Engineer: The target is a nucleotidyltransferase: MLYMKAKKDPKIFLEHILESINEIEKNILGMSEVEFSQIIMVQDAVARRLEIIGEAVRNIPESFRKKYPKVPWKKIAGLRDVLIHEYFGVDMELVWKIANKDIPKLKNQVANILEEFEK

The starting minibinder is: MAITEEERRARVDELLARVRASPTEANLRELAAFVERYADDDDIREYIHVLIAQAEAGNETARQLLRDFLANMEQGDPYPQ

This is the structural model for those sequences.
């Protein structure tokens, strides 16, 4: 059997995270929390991008993540599992808070990490 | 005091089993505290699935713990060292 623990390149997944963040920003641009709570299509689009971000974080090796302990890697990775059970476990107030407050901070953190790859 | 990977795995498995057998507030909060400090990604996935199952069954402690998980992203990773 082929060894399936091949090295995962953190840069690729960090770039995918940043792409998904940019899509979240586009979806909520100029929107209030009240408007977000009324537009199911935007809610679904944002939730889907947060799921993608969570999955991408799971693909970044723990040895790499330990170098940036201020990033809430494990909480972001678990976000996917919470969001796929939206029926009982998802509060759109919390999804808004994540998208509007936490994602901009993550964007800056990821951008800084990616900048280090250029050195 | 540091714990080994085997001790961590054994403890999280024990706490998960306790909650599955008896989802009391005390058992849920003990599991949550351990997960916050020591869990890896796979432990957290299993924790979330247990919380969701309990919340769907009407367990208000599990519902609150699930909400707390989403709300508390400012602290960084639970295992920085």

Analyst: Every structure and binding effect here is a computer prediction, not a measurement.

Engineer: The first design is A39W/F69L. Binder Ala39 makes a backbone hydrogen bond to target Lys74, and Phe69 rests against target Lys75 and Gly78.

Analyst: Predicted affinity decreases sharply, and the binder has no reliable placement. Added bulk at 39 or the lost ring at 69 could be responsible.

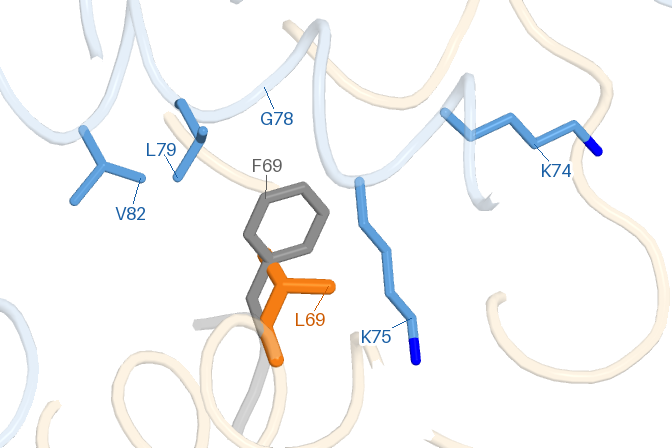
F69L beside target Lys75 and Gly78, with the old side chain gray, the new one orange and target residues blue. These views use one predicted model apiece and draw its polar contacts as dashes; the description keeps to bonds found in a majority of the models.

Engineer: What about E56F/G76S? Binder Glu56 contacts target Phe88, while Gly76 grazes the target from Pro69 to Pro72.

Analyst: The pair is expected to hurt. Phe56 meets target Tyr87 and Phe88, but binder Asn72 and Asp77 lose backbone hydrogen bonds. Serine may constrain that loop, though neither mutation is isolated.

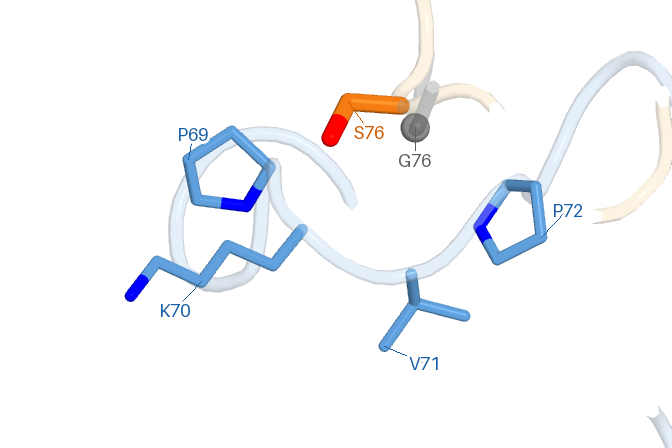
G76S near target Pro69, Lys70, Val71 and Pro72.

Engineer: E36R replaces a glutamate salt-bridged to target Lys75.

Analyst: The predicted effect is negative. Arg36 finds no lasting partner, and reversing the charge probably turns attraction to the lysine into repulsion.

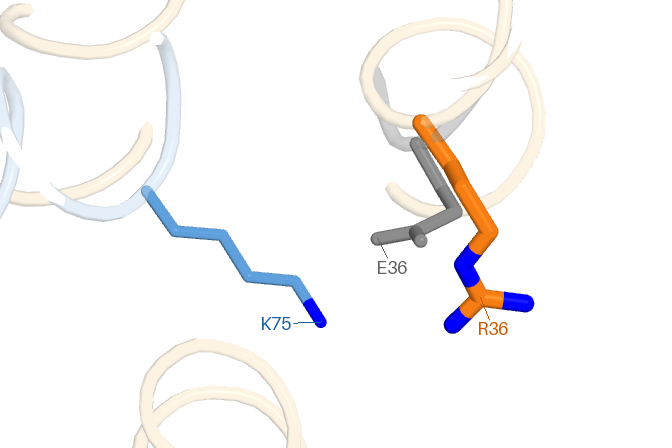
E36R with target Lys75.

Engineer: And R45Q? Binder Arg45 forms a salt bridge with target Asp81 but sits near the target's positive Arg58.

Analyst: Predicted affinity hardly moves, so the starting design stays. Gln45 hydrogen-bonds to Arg58 and still touches Asp81. Relieving the repulsion may offset losing the salt bridge.

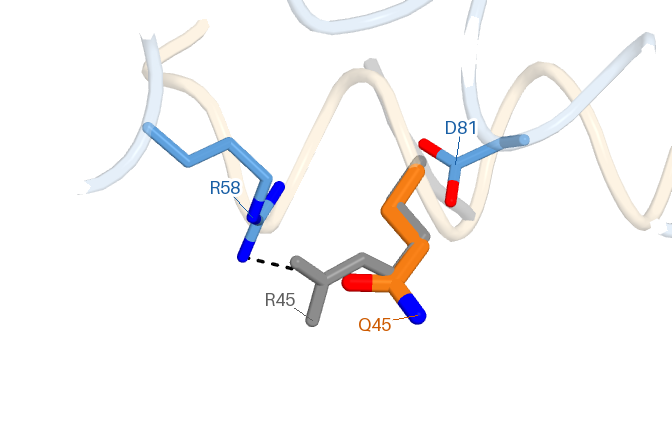
R45Q with target Arg58 and Asp81.

Engineer: I44W changes a helix 3 isoleucine lying against target Lys74.

Analyst: That is expected to hurt. No dependable binding arrangement emerges, perhaps because tryptophan is too bulky here.

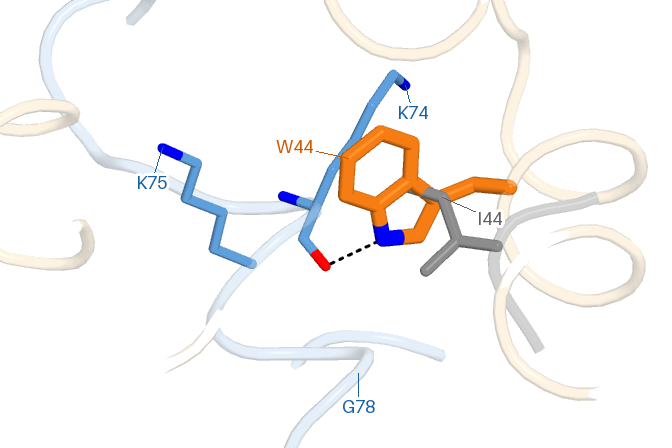
I44W near target Lys74, Lys75 and Gly78.

Engineer: In helix 4, L66G removes a side chain touching target Gly89.

Analyst: Predicted affinity decreases. Gly66 only brushes target Val82 and Phe88, and neighboring contacts rearrange. Glycine likely leaves a gap and loosens the helix.

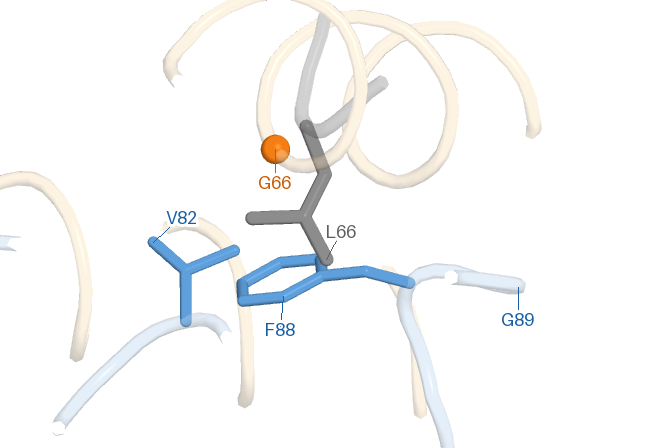
L66G near target Val82, Phe88 and Gly89.

Engineer: How about F69L/D77Q? Binder Phe69 covers target Lys75 and Gly78, and Asp77 hydrogen-bonds to the target backbone at Pro69, Trp73 and Lys74.

Analyst: The predicted effect is strongly negative, with no trustworthy placement. Both designs containing F69L fall steeply, which suggests the ring matters, although that mutation never appears alone.

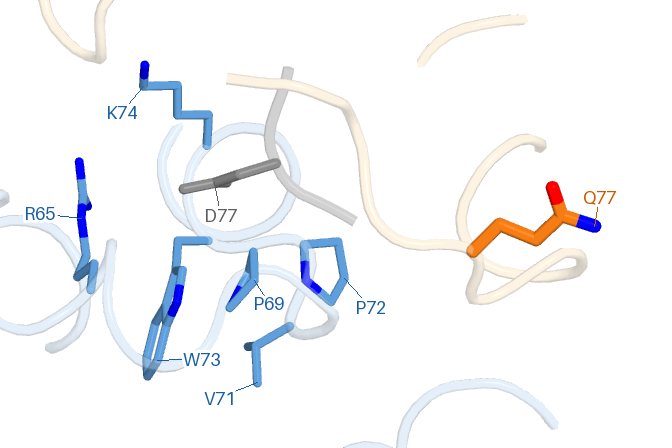
D77Q, overlaid on the earlier design's pose, near target Pro69, Trp73 and Lys74.

Engineer: Next is A39G/E74Y. Binder Ala39 has its backbone bond to target Lys74. Binder Glu74 pairs with target Lys105 but lies near the like-charged Asp102.

Analyst: Predicted affinity increases, making this the current lead. Gly39 keeps the bond. Tyr74 lies against target Pro72, Asp102, Lys105 and Gln109, hydrogen-bonding to Gln109 and the Leu106 backbone. Broader contact without repulsion is a plausible cause, but Gly39 may contribute.

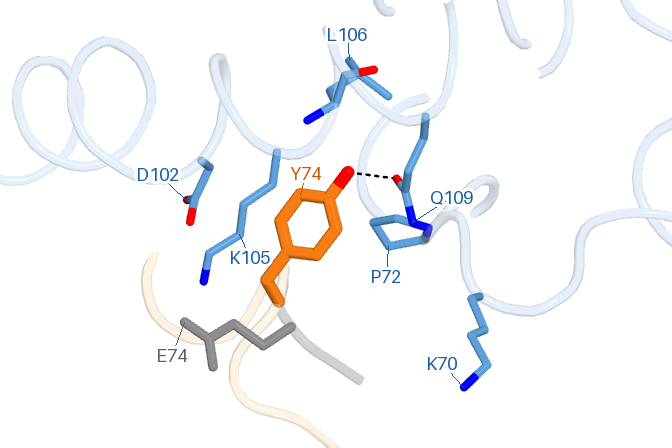
E74Y among target Pro72, Asp102, Lys105, Leu106 and Gln109.

Engineer: Then Y74M replaces that tyrosine, with its ring contacts and its bonds to target Leu106 and Gln109.

Analyst: It is expected to hurt. Met74 occupies much the same site without those hydrogen bonds, suggesting that greasy bulk cannot substitute for a ring tipped with a hydroxyl.

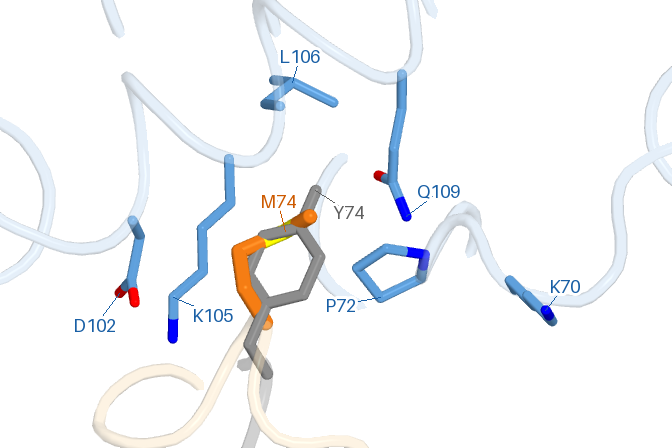
Y74M among target Pro72, Asp102, Lys105, Leu106 and Gln109.

Engineer: Consider R45H/L66F/F69Y/L70V. In the current lead, Arg45 bridges to target Glu55 and Asp81, and Leu66 touches target Tyr87 and Phe88. Phe69 meets target Lys75, Gly78 and Val82, and Leu70 meets target Val82, Leu94 and Ile98.

Analyst: Predicted affinity drops steeply. His45 and Tyr69 make hydrogen bonds, but Tyr69 leaves target Gly78 and Val82, Phe66 shifts to Val82, and Val70 loses Leu94. Poorer nonpolar packing may explain it, with no single mutation clearly responsible.

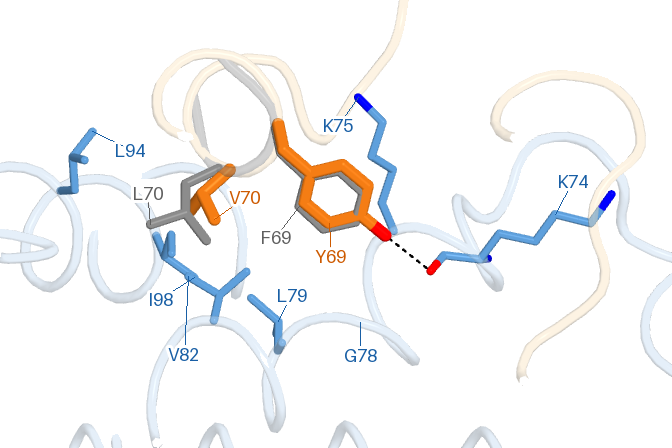
L70V and F69Y near target Lys75, Gly78, Val82, Leu94 and Ile98.

Engineer: What of R63H/F69Y/L70E/Y74L? Binder Arg63 leans on target Tyr87, Phe69 and Leu70 flank target Val82, and Tyr74 bonds to target Leu106 and Gln109.

Analyst: The predicted effect is negative. His63 has no consistent contact, Tyr69 leaves target Gly78, and Leu74 lacks tyrosine's hydrogen bonds. Glu70 brings charge into a nonpolar patch near the target's acidic Asp91. Any of these could contribute.

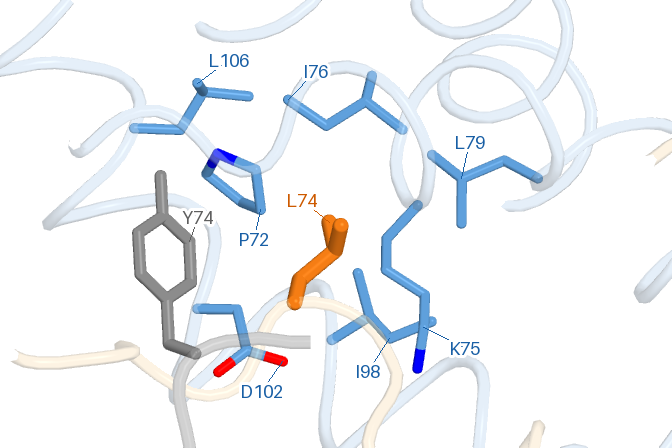
Y74L near target Pro72, Ile76, Asp102 and Leu106.

Engineer: E56D shortens a glutamate that now rests on target Tyr87.

Analyst: Predicted affinity is essentially unchanged, and the current lead stands. Asp56 hydrogen-bonds to target His85 instead, apparently an even trade.

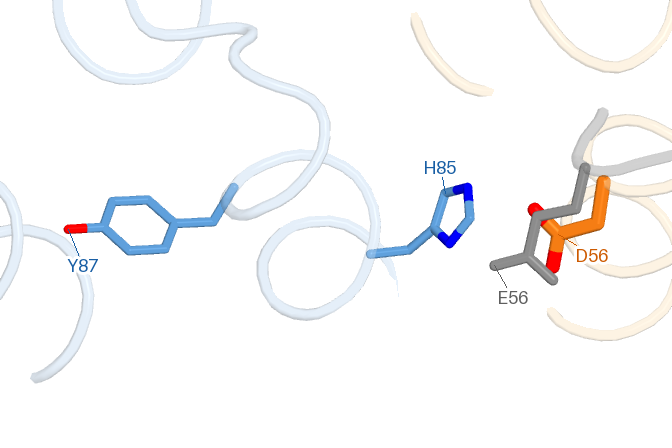
E56D with target His85 and Tyr87.

Engineer: And L70F, where the leucine touches target Val82, Leu94 and Ile98?

Analyst: This is expected to help, and it becomes the current lead. Phe70 settles against target Gly78, Leu79, Val82 and Phe88, while binder Ile52 and Leu66 gain contact with Val82. The ring probably fills the space beside side-chain-free Gly78 better, even though binder Phe69 yields ground there.

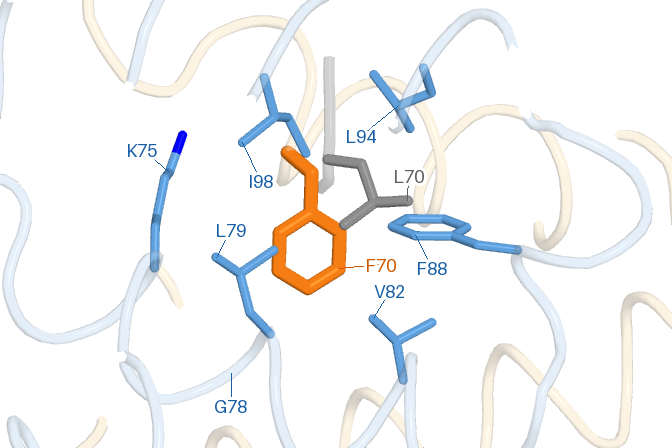
L70F among target Gly78, Leu79, Val82, Phe88, Leu94 and Ile98.

Engineer: Take D41Q/I44Y/R45Q/Y74D. Binder Asp41 bridges to target Arg65, Ile44 touches target Lys74, and Arg45 contacts target Asp81. Tyr74 occupies its site beside target Asp102.

Analyst: Predicted affinity decreases, and the binder shifts. Gln41 and Gln45 hydrogen-bond to target Arg65 and Arg58 respectively, Tyr44 stays on Lys74, and Asp74 makes only glancing contact. R45Q was neutral earlier, so the lost salt bridge and the loss of Tyr74 are likelier suspects.

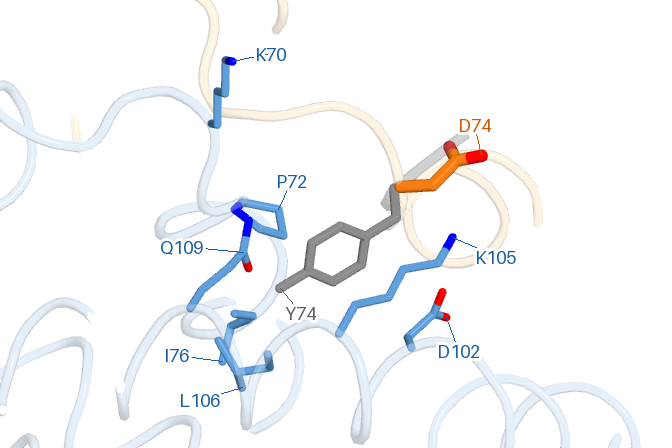
Y74D near target Pro72, Asp102, Lys105 and Gln109.

Engineer: How does D43E/R45S/R67W/Q75E fare? Binder Asp43 and Gln75 have no regular target partners. Arg45 sits by target Arg58 and Asp81, and Arg67 forms salt bridges with target Asp91 and Glu93.

Analyst: The predicted effect is positive, so this is now the current lead. Ser45 hydrogen-bonds to target Asp81, Trp67 lies across target Glu93 and Leu94, and the new glutamates stay unengaged. Reduced repulsion and more nonpolar burial may outweigh the lost bridges, but the credit cannot be divided.

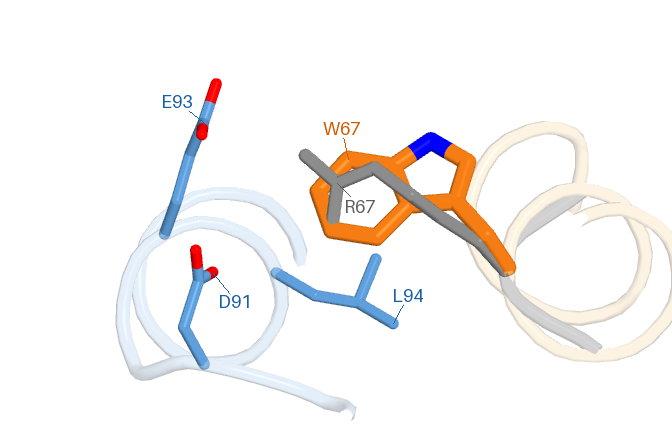
R67W with target Asp91, Glu93 and Leu94.

Engineer: I48T changes an isoleucine nestled against target Gly78, Asp81 and Val82.

Analyst: That mutation is expected to hurt. Thr48 no longer reaches Gly78, and binder Ile52 loses target Val82. A smaller, more polar side chain likely fills this spot less well.

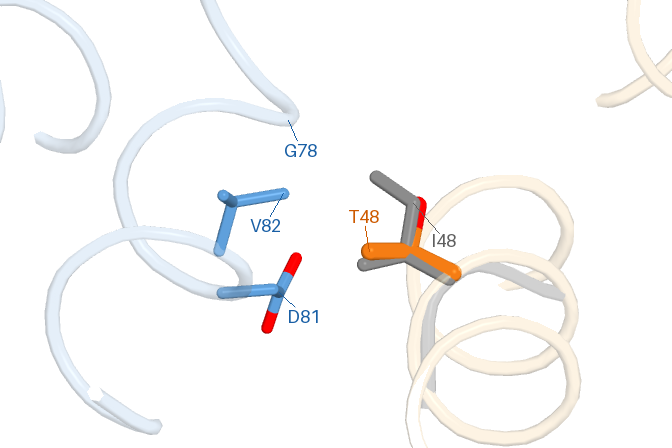
I48T with target Gly78, Asp81 and Val82.

Engineer: Which design is best overall?

Analyst: The one carrying A39G/D43E/R45S/R67W/L70F/E74Y/Q75E, with a confidently modelled interface and a large predicted gain over the start: MAITEEERRARVDELLARVRASPTEANLRELAAFVERYGDDDEISEYIHVLIAQAEAGNETARQLLWDFFANMYEGDPYPQ

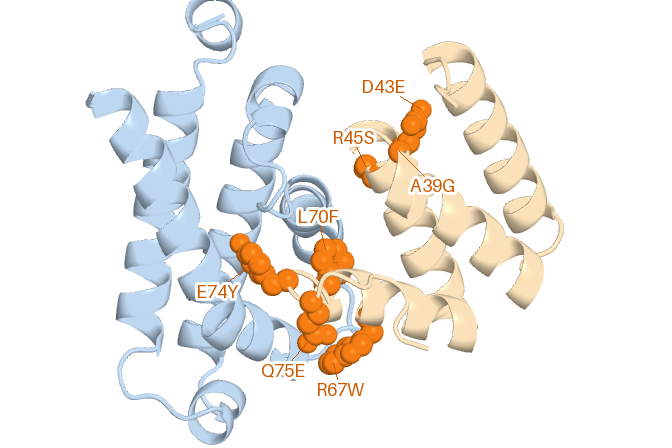
The final complex, with the target pale blue, the binder pale orange and side chains that differ from the start as orange spheres.

Engineer: What does this target want from a binder?

Analyst: The predictions favor nonpolar coverage of target Gly78, Leu79, Val82 and Leu94, supplied by binder Ile48, Leu66 and Phe70. They also favor tyrosine at binder position 74, reaching target Leu106 and Gln109 with hydrogen bonds. Binder Phe69 and Ile44 seem worth keeping against target Lys75 and Lys74, as do acidic residues at 36 and 41 for target Lys75 and Arg65. Binder Ser45 and Trp67 fit, although their support comes only as part of a group, and position 56 accepts either acid.

The predictions argue against shrinking binder positions 48 and 66, putting tryptophan at 44 or arginine at 36, and replacing Tyr74. With less certainty, they also disfavor leucine or tyrosine at 69 and a small or charged side chain at 70.